User: How does a nanobody cover a greasy patch of beta sheet bordered by both positive and negative charges? The target is a ThiamineS protein from Verrucomicrobiota.

Target: MQVKLLAFAQARDQLGWPERMVDCEPGETPRAILARVLPGARLETWRVAVDEEYHSWDGPIGNAREIALIPPVSGG

Starting nanobody: EVKLVESGGGLVQPGGSLRLSCAASGFTFSNYWMGWYRQTPGKQRDLVADISSGGRPYYGDSVKGRFTISRDNTKNTVYLQMNSLKPEDTAVYYCARIDINPYLFKRYWGQGTQVTVSS

Structure prediction before any mutation:
Amino acid sequence: MQVKLLAFAQARDQLGWPERMVDCEPGETPRAILARVLPGARLETWRVAVDEEYHSWDGPIGNAREIALIPPVSGG
Amino acid sequence: EVKLVESGGGLVQPGGSLRLSCAASGFTFSNYWMGWYRQTPGKQRDLVADISSGGRPYYGDSVKGRFTISRDNTKNTVYLQMNSLKPEDTAVYYCARIDINPYLFKRYWGQGTQVTVSS
Repeated sequence: MQVKLLAFAQARDQLGWPERMVDCEPGETPRAILARVLPGARLETWRVAVDEEYHSWDGPIGNAREIALIPPVSGG
Repeated sequence: EVKLVESGGGLVQPGGSLRLSCAASGFTFSNYWMGWYRQTPGKQRDLVADISSGGRPYYGDSVKGRFTISRDNTKNTVYLQMNSLKPEDTAVYYCARIDINPYLFKRYWGQGTQVTVSS
């Protein structure tokens, strides 16, 4: 399924884009998805939101329409 | 109450320009990220541009170099200057307030303004 992957702040700099459609499966986790889109990313301080709800990095996305990558957001 | 009112949409020929405005009220404008999104029928809203509370802009790939987002915190207004317009820019354009904090990621939307680029 196609899911919109949004990036904010330093996540945009690492990815090189603010949003992109990504092919995902409902059983995938945000961690697994990001590992193939941005290998080696250090996620210790990042949050992830699925359809505007903060989500576990290790919980399946289900029928998500949108995944947002949110690093620490002090100011920008 | 959070209120966002878009204006400046209309019909324009390819290569033309439009300037969109979004008047904001009901919150401390300078504390929030603001953005412009656009939507065509049957599709999700796509990011056009956003601007941080500190004034740093970001652009979608399809509009980079043609569109400019700006904000005026004294007028509680965010703008989108759209130059070199193409038929594929035809959409409803939505202003958004973007809440990003440790407890919440959420966008609040205006009612939208139609932009049509056609010969």

Reply: It has to bury nonpolar surface while accommodating those charges. Here the binder's CDR3 loop lies across the sheet, with CDR1, CDR2 and the framework contributing alongside. All structures and binding effects discussed here are computed, not measured.

User: What does changing the binder by D50E+R56Q do?

Reply: It ranks worse than the start, our reference. E50 keeps the salt bridge to target R12 and adds contacts with target F8 and A9, while Q56 has no lasting partner. Binder L47 shifts its packing from target P18 and E19 to L6, so the longer acid may disturb the fit.

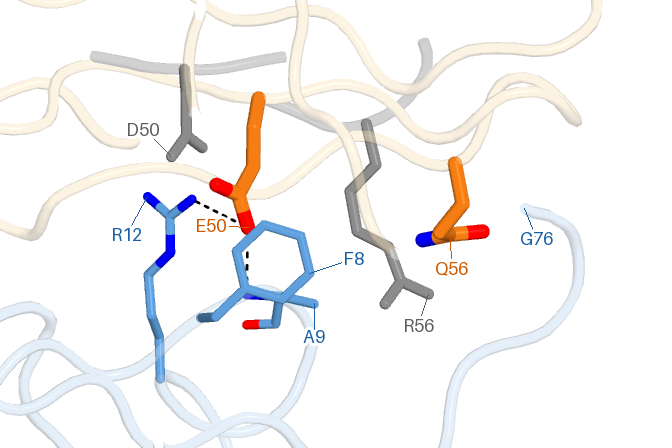
D50E+R56Q with target F8, A9, R12 and G76, showing old side chains in gray, new ones in orange and target residues in blue. Throughout, dashed lines are the polar contacts of just the one model drawn; the description keeps to bonds found in a majority of the models.

User: And P102Q+F105W?

Reply: This variant scores far below the reference. Q102 preserves the backbone hydrogen bond to target R47. W105 occupies phenylalanine's site against target F8, A49, E52, A68 and I70, but loses Y54. The larger ring may fit poorly, though removing proline could also matter.

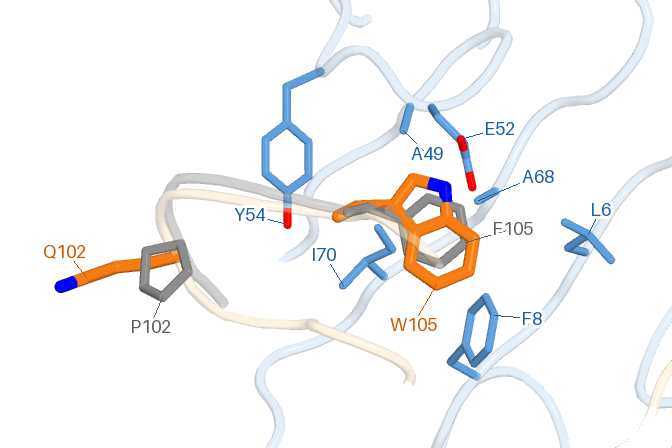
P102Q+F105W with target F8, A49, Y54 and I70.

User: What about D50R+Y59T?

Reply: It is predicted to be very damaging, and the binder cannot be reliably placed. D50 pairs with target R12, so arginine there probably turns attraction into repulsion. Binder Y59 only grazes target P18.

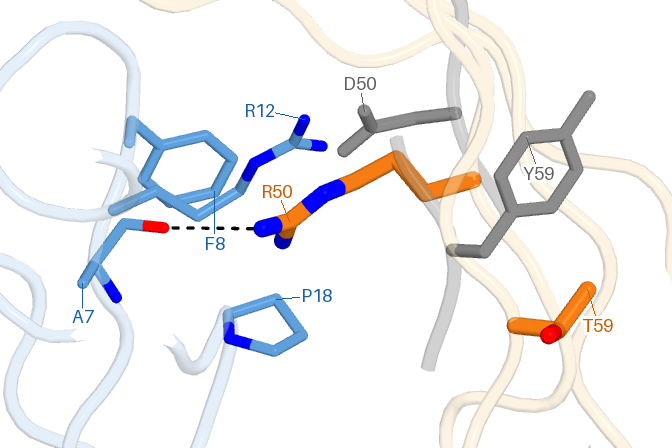
D50R+Y59T with target A7, F8, R12 and P18.

User: How does R56Y fare?

Reply: It ranks better and becomes the reference. R56 only brushes target G76, and tyrosine makes no persistent contact, so these contacts do not explain the gain.

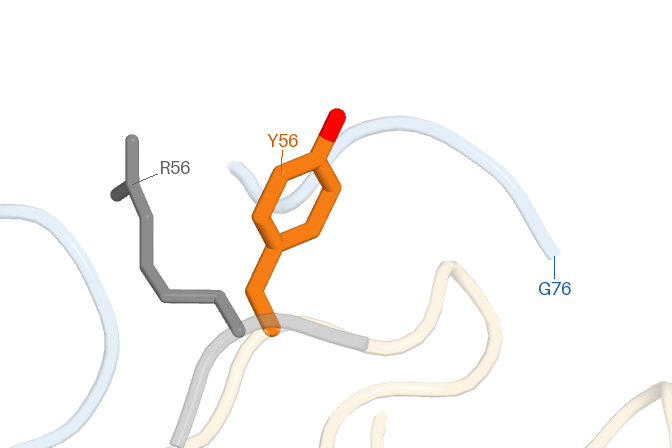
R56Y with target G76.

User: And Y58D+I100F?

Reply: The modelled interface deteriorates. D58 gains a salt bridge to target R12 but gives up tyrosine's packing against target P18. F100 touches target F8, I70 and V73, as isoleucine does. Lost aromatic surface at 58 or extra bulk at 100 may outweigh the new charge pair.

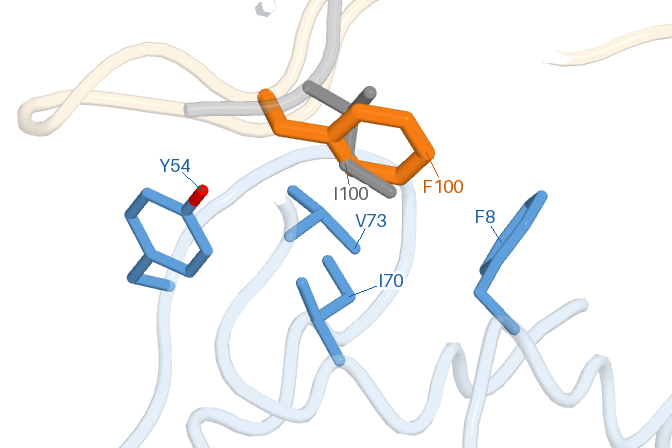
I100F with target F8, Y54, I70 and V73.

User: What happens with D50N+L104I?

Reply: It ranks far worse, with no dependable binding arrangement. Asparagine has roughly aspartate's shape but no charge to offer target R12. That is the likelier cause, since binder L104 hardly reaches target Y54, but the changes are not separated.

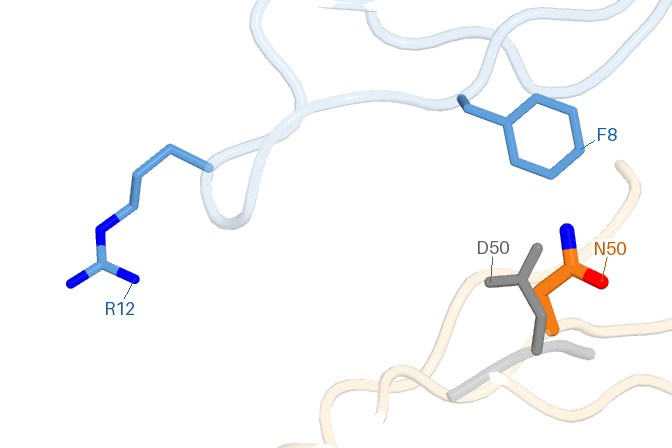
D50N with target F8 and R12.

User: And Y103P+L104P?

Reply: The pair is predicted to be harmful. Both original residues skim target Y54, and P104 now rests against it. However, binder N101 and P102 lose their backbone hydrogen bonds to target Y54 and R47, and binder F105 loses Y54 too. Consecutive prolines probably distort the loop.

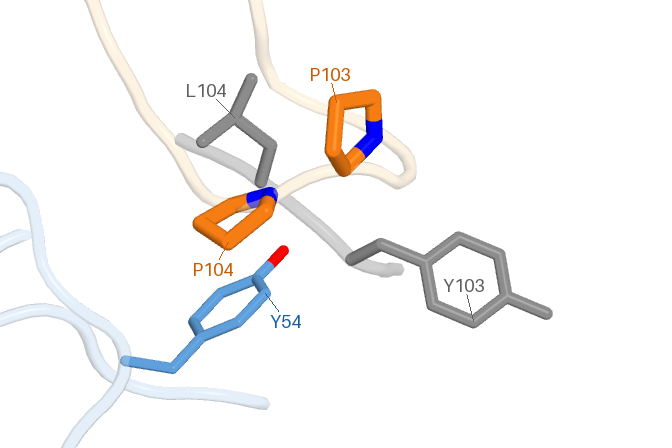
Y103P+L104P with target Y54.

User: What about Y56R+I100L?

Reply: It scores below the reference. R56 forms a salt bridge to target D13 and L100 keeps isoleucine's partners, but binder Y58 leaves target P18. Undoing the helpful R56Y could account for the result without implicating leucine.

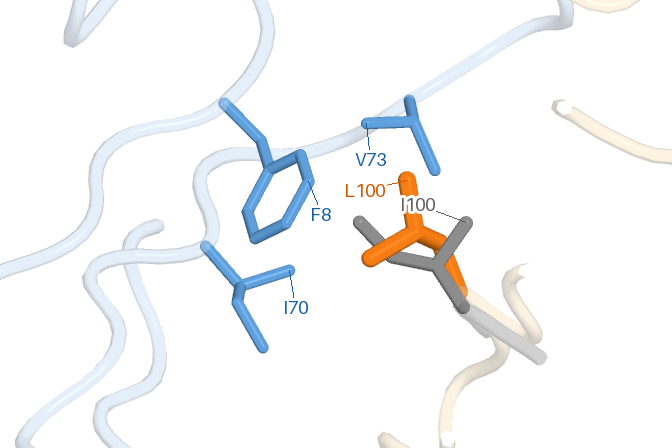
I100L with target F8, I70 and V73.

User: And Y58W?

Reply: It is predicted to be tolerated, ranking about level, and the reference keeps Y58. Tryptophan still lies against target R12 but loses P18, suggesting that the P18 contact is dispensable when a large ring remains.

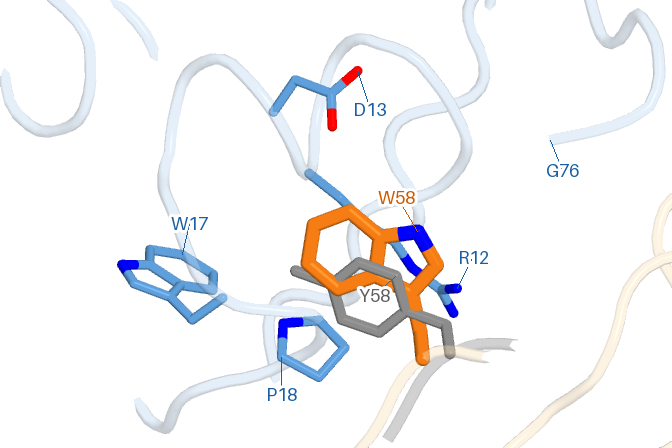
Y58W with target R12, D13, W17, P18 and G76.

User: How does F105I+R107H do?

Reply: The modelled interface deteriorates sharply, leaving the binder's position uncertain. In the reference, F105 fills the nonpolar patch and R107 forms salt bridges with target E52 and E66. Isoleucine lacks the ring, and histidine is shorter and mostly neutral, so either could be responsible.

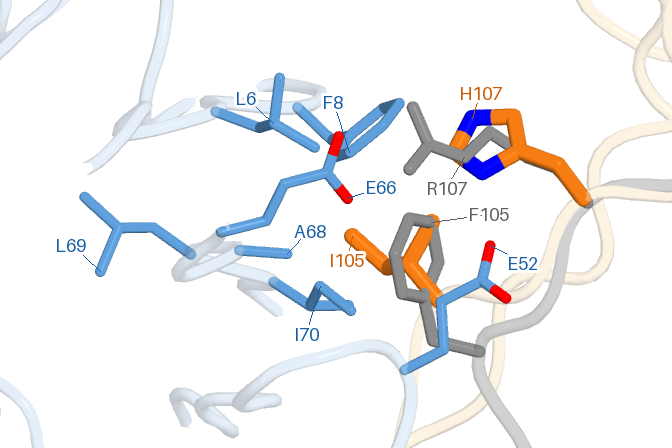
F105I+R107H laid onto the reference pose, with target F8, E52, E66 and I70.

User: And D50N+Y58R?

Reply: This scores far below the reference and yields no trustworthy placement. Target R12 would lose both its acidic partner and its aromatic neighbor, while facing another positive charge. That plausibly explains the drop.

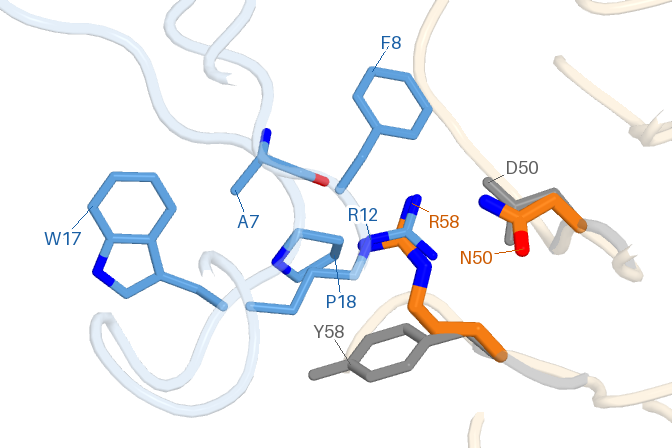
D50N+Y58R laid onto the reference pose, with target F8, R12, W17 and P18.

User: What does F105I do alone?

Reply: It is predicted to be very harmful, again without a credible bound arrangement, even with binder R107 intact. A smaller, branched side chain probably cannot span the surface that phenylalanine covers, from target L6 and F8 to Y54.

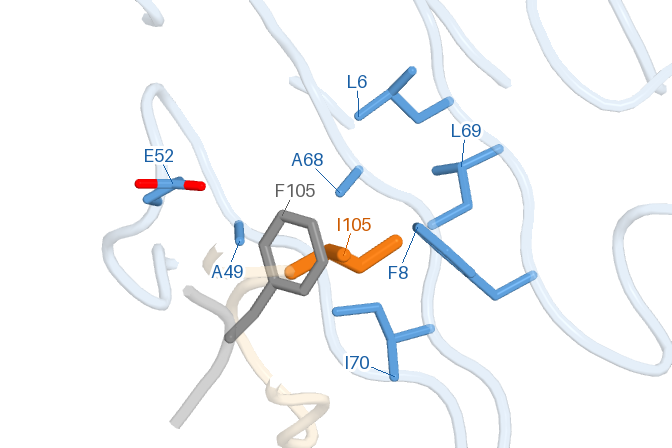
F105I laid onto the reference pose, with target L6, F8, A49, A68 and I70.

User: And Y56R+L104G?

Reply: It ranks worse. G104 replaces a glancing contact with a backbone hydrogen bond to target Y54, and R56 pairs with target D13, but binder I100 loses target I70. Glycine may loosen the loop, although the reversal at 56 could suffice.

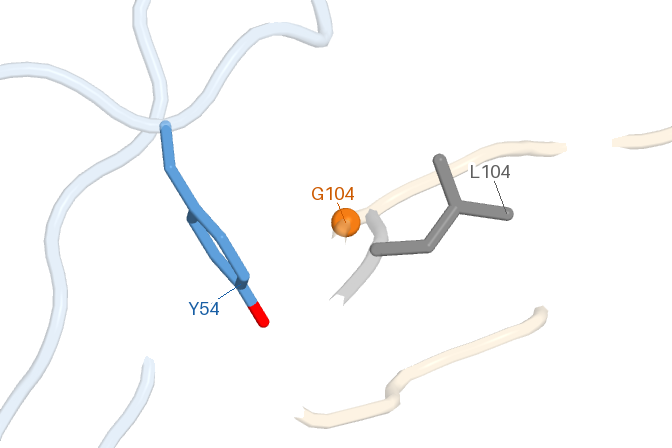
L104G with target Y54.

User: What about Y32F+P102Y?

Reply: The modelled interface improves, and both changes join R56Y in the reference. Y102 retains the backbone hydrogen bond to target R47 and adds packing against it, a pairing that suits an aromatic ring and arginine. Binder position 32 has no stable contact either way. Y102 is therefore the likelier contributor, but neither change is isolated.

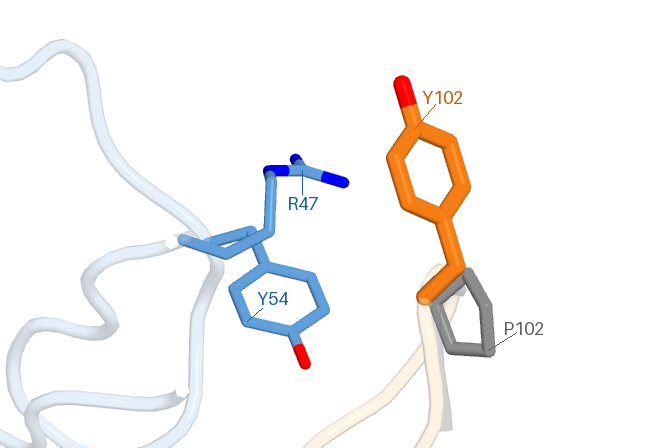
P102Y with target R47 and Y54.

User: And R107D?

Reply: It is predicted to be severely damaging, and no reliable complex emerges. Arginine pairs with target E52 and E66, whereas aspartate would presumably repel both.

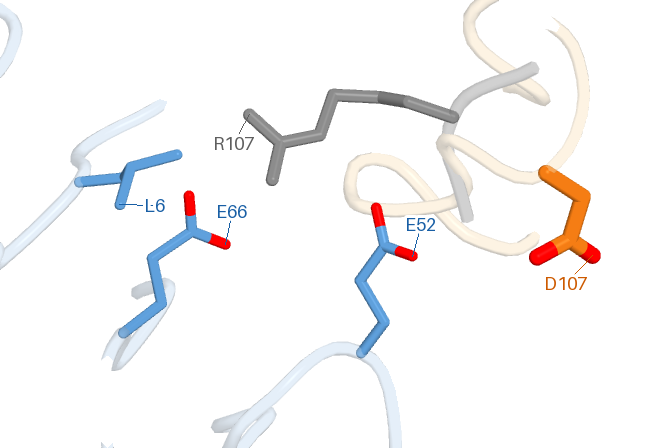
R107D laid onto the reference pose, with target L6, E52 and E66.

User: How does F105I fare on this reference?

Reply: It again ranks far worse, with the binder's placement unresolved. The added packing at binder Y102 apparently cannot replace the ring's contacts across the target's sheet.

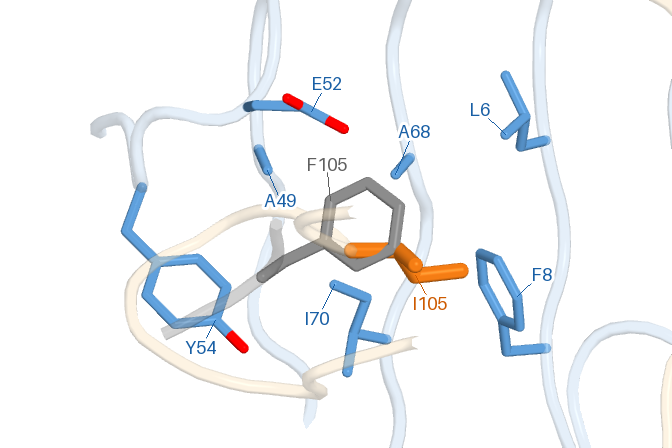
F105I laid onto the reference pose, with target F8, A49, Y54, A68 and I70.

User: And I100L+R107K?

Reply: The variant scores far below the reference. K107 keeps the salt bridges to target E52 and E66 and the backbone hydrogen bond to E52. L100 holds target F8 and I70 but loses V73, and binder Y58 loses target P18. These modest losses do not readily explain so large a drop; exact side-chain shape may matter at either position.

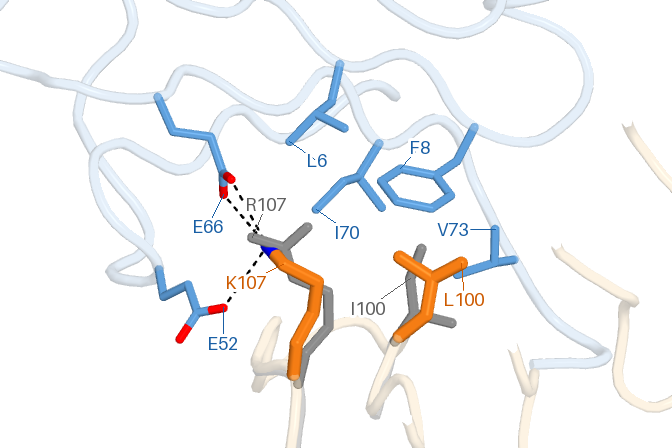
I100L+R107K with target F8, E52, E66, I70 and V73.

User: Which design is best overall?

Reply: The one carrying Y32F+R56Y+P102Y. It ranks better than the start, and its interface is predicted with moderate confidence.

Final nanobody: EVKLVESGGGLVQPGGSLRLSCAASGFTFSNFWMGWYRQTPGKQRDLVADISSGGYPYYGDSVKGRFTISRDNTKNTVYLQMNSLKPEDTAVYYCARIDINYYLFKRYWGQGTQVTVSS

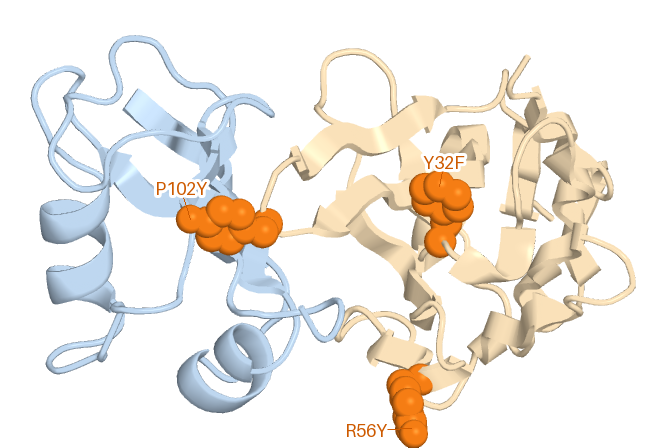
The whole final complex, with the target pale blue, the binder pale orange and the side chains of Y32F+R56Y+P102Y as orange spheres.

User: What does this target want from a binder?

Reply: The predictions favor a nonpolar center flanked by matched charges. Binder F105 and I100 cover the patch around target F8 and I70, with the clearest evidence for phenylalanine at 105. Binder D50 supplies a short acid for target R12, and binder R107 a positive group for target E52 and E66.

Around that center, the predictions favor tyrosine or tryptophan at binder 58, tyrosine over arginine at 56, and Y102 together with F32. The best design also retains CDR3's backbone hydrogen bonds and the framework contacts from binder 45 to 47 with target K4, P18 and E19.

They disfavor neutralizing or reversing the charges at binder 50 and 107, resizing the side chain at 105, and putting prolines at both 103 and 104. Even conservative changes at 100 and 107 are predicted to be costly together, and an added salt bridge does not guarantee a better modelled interface.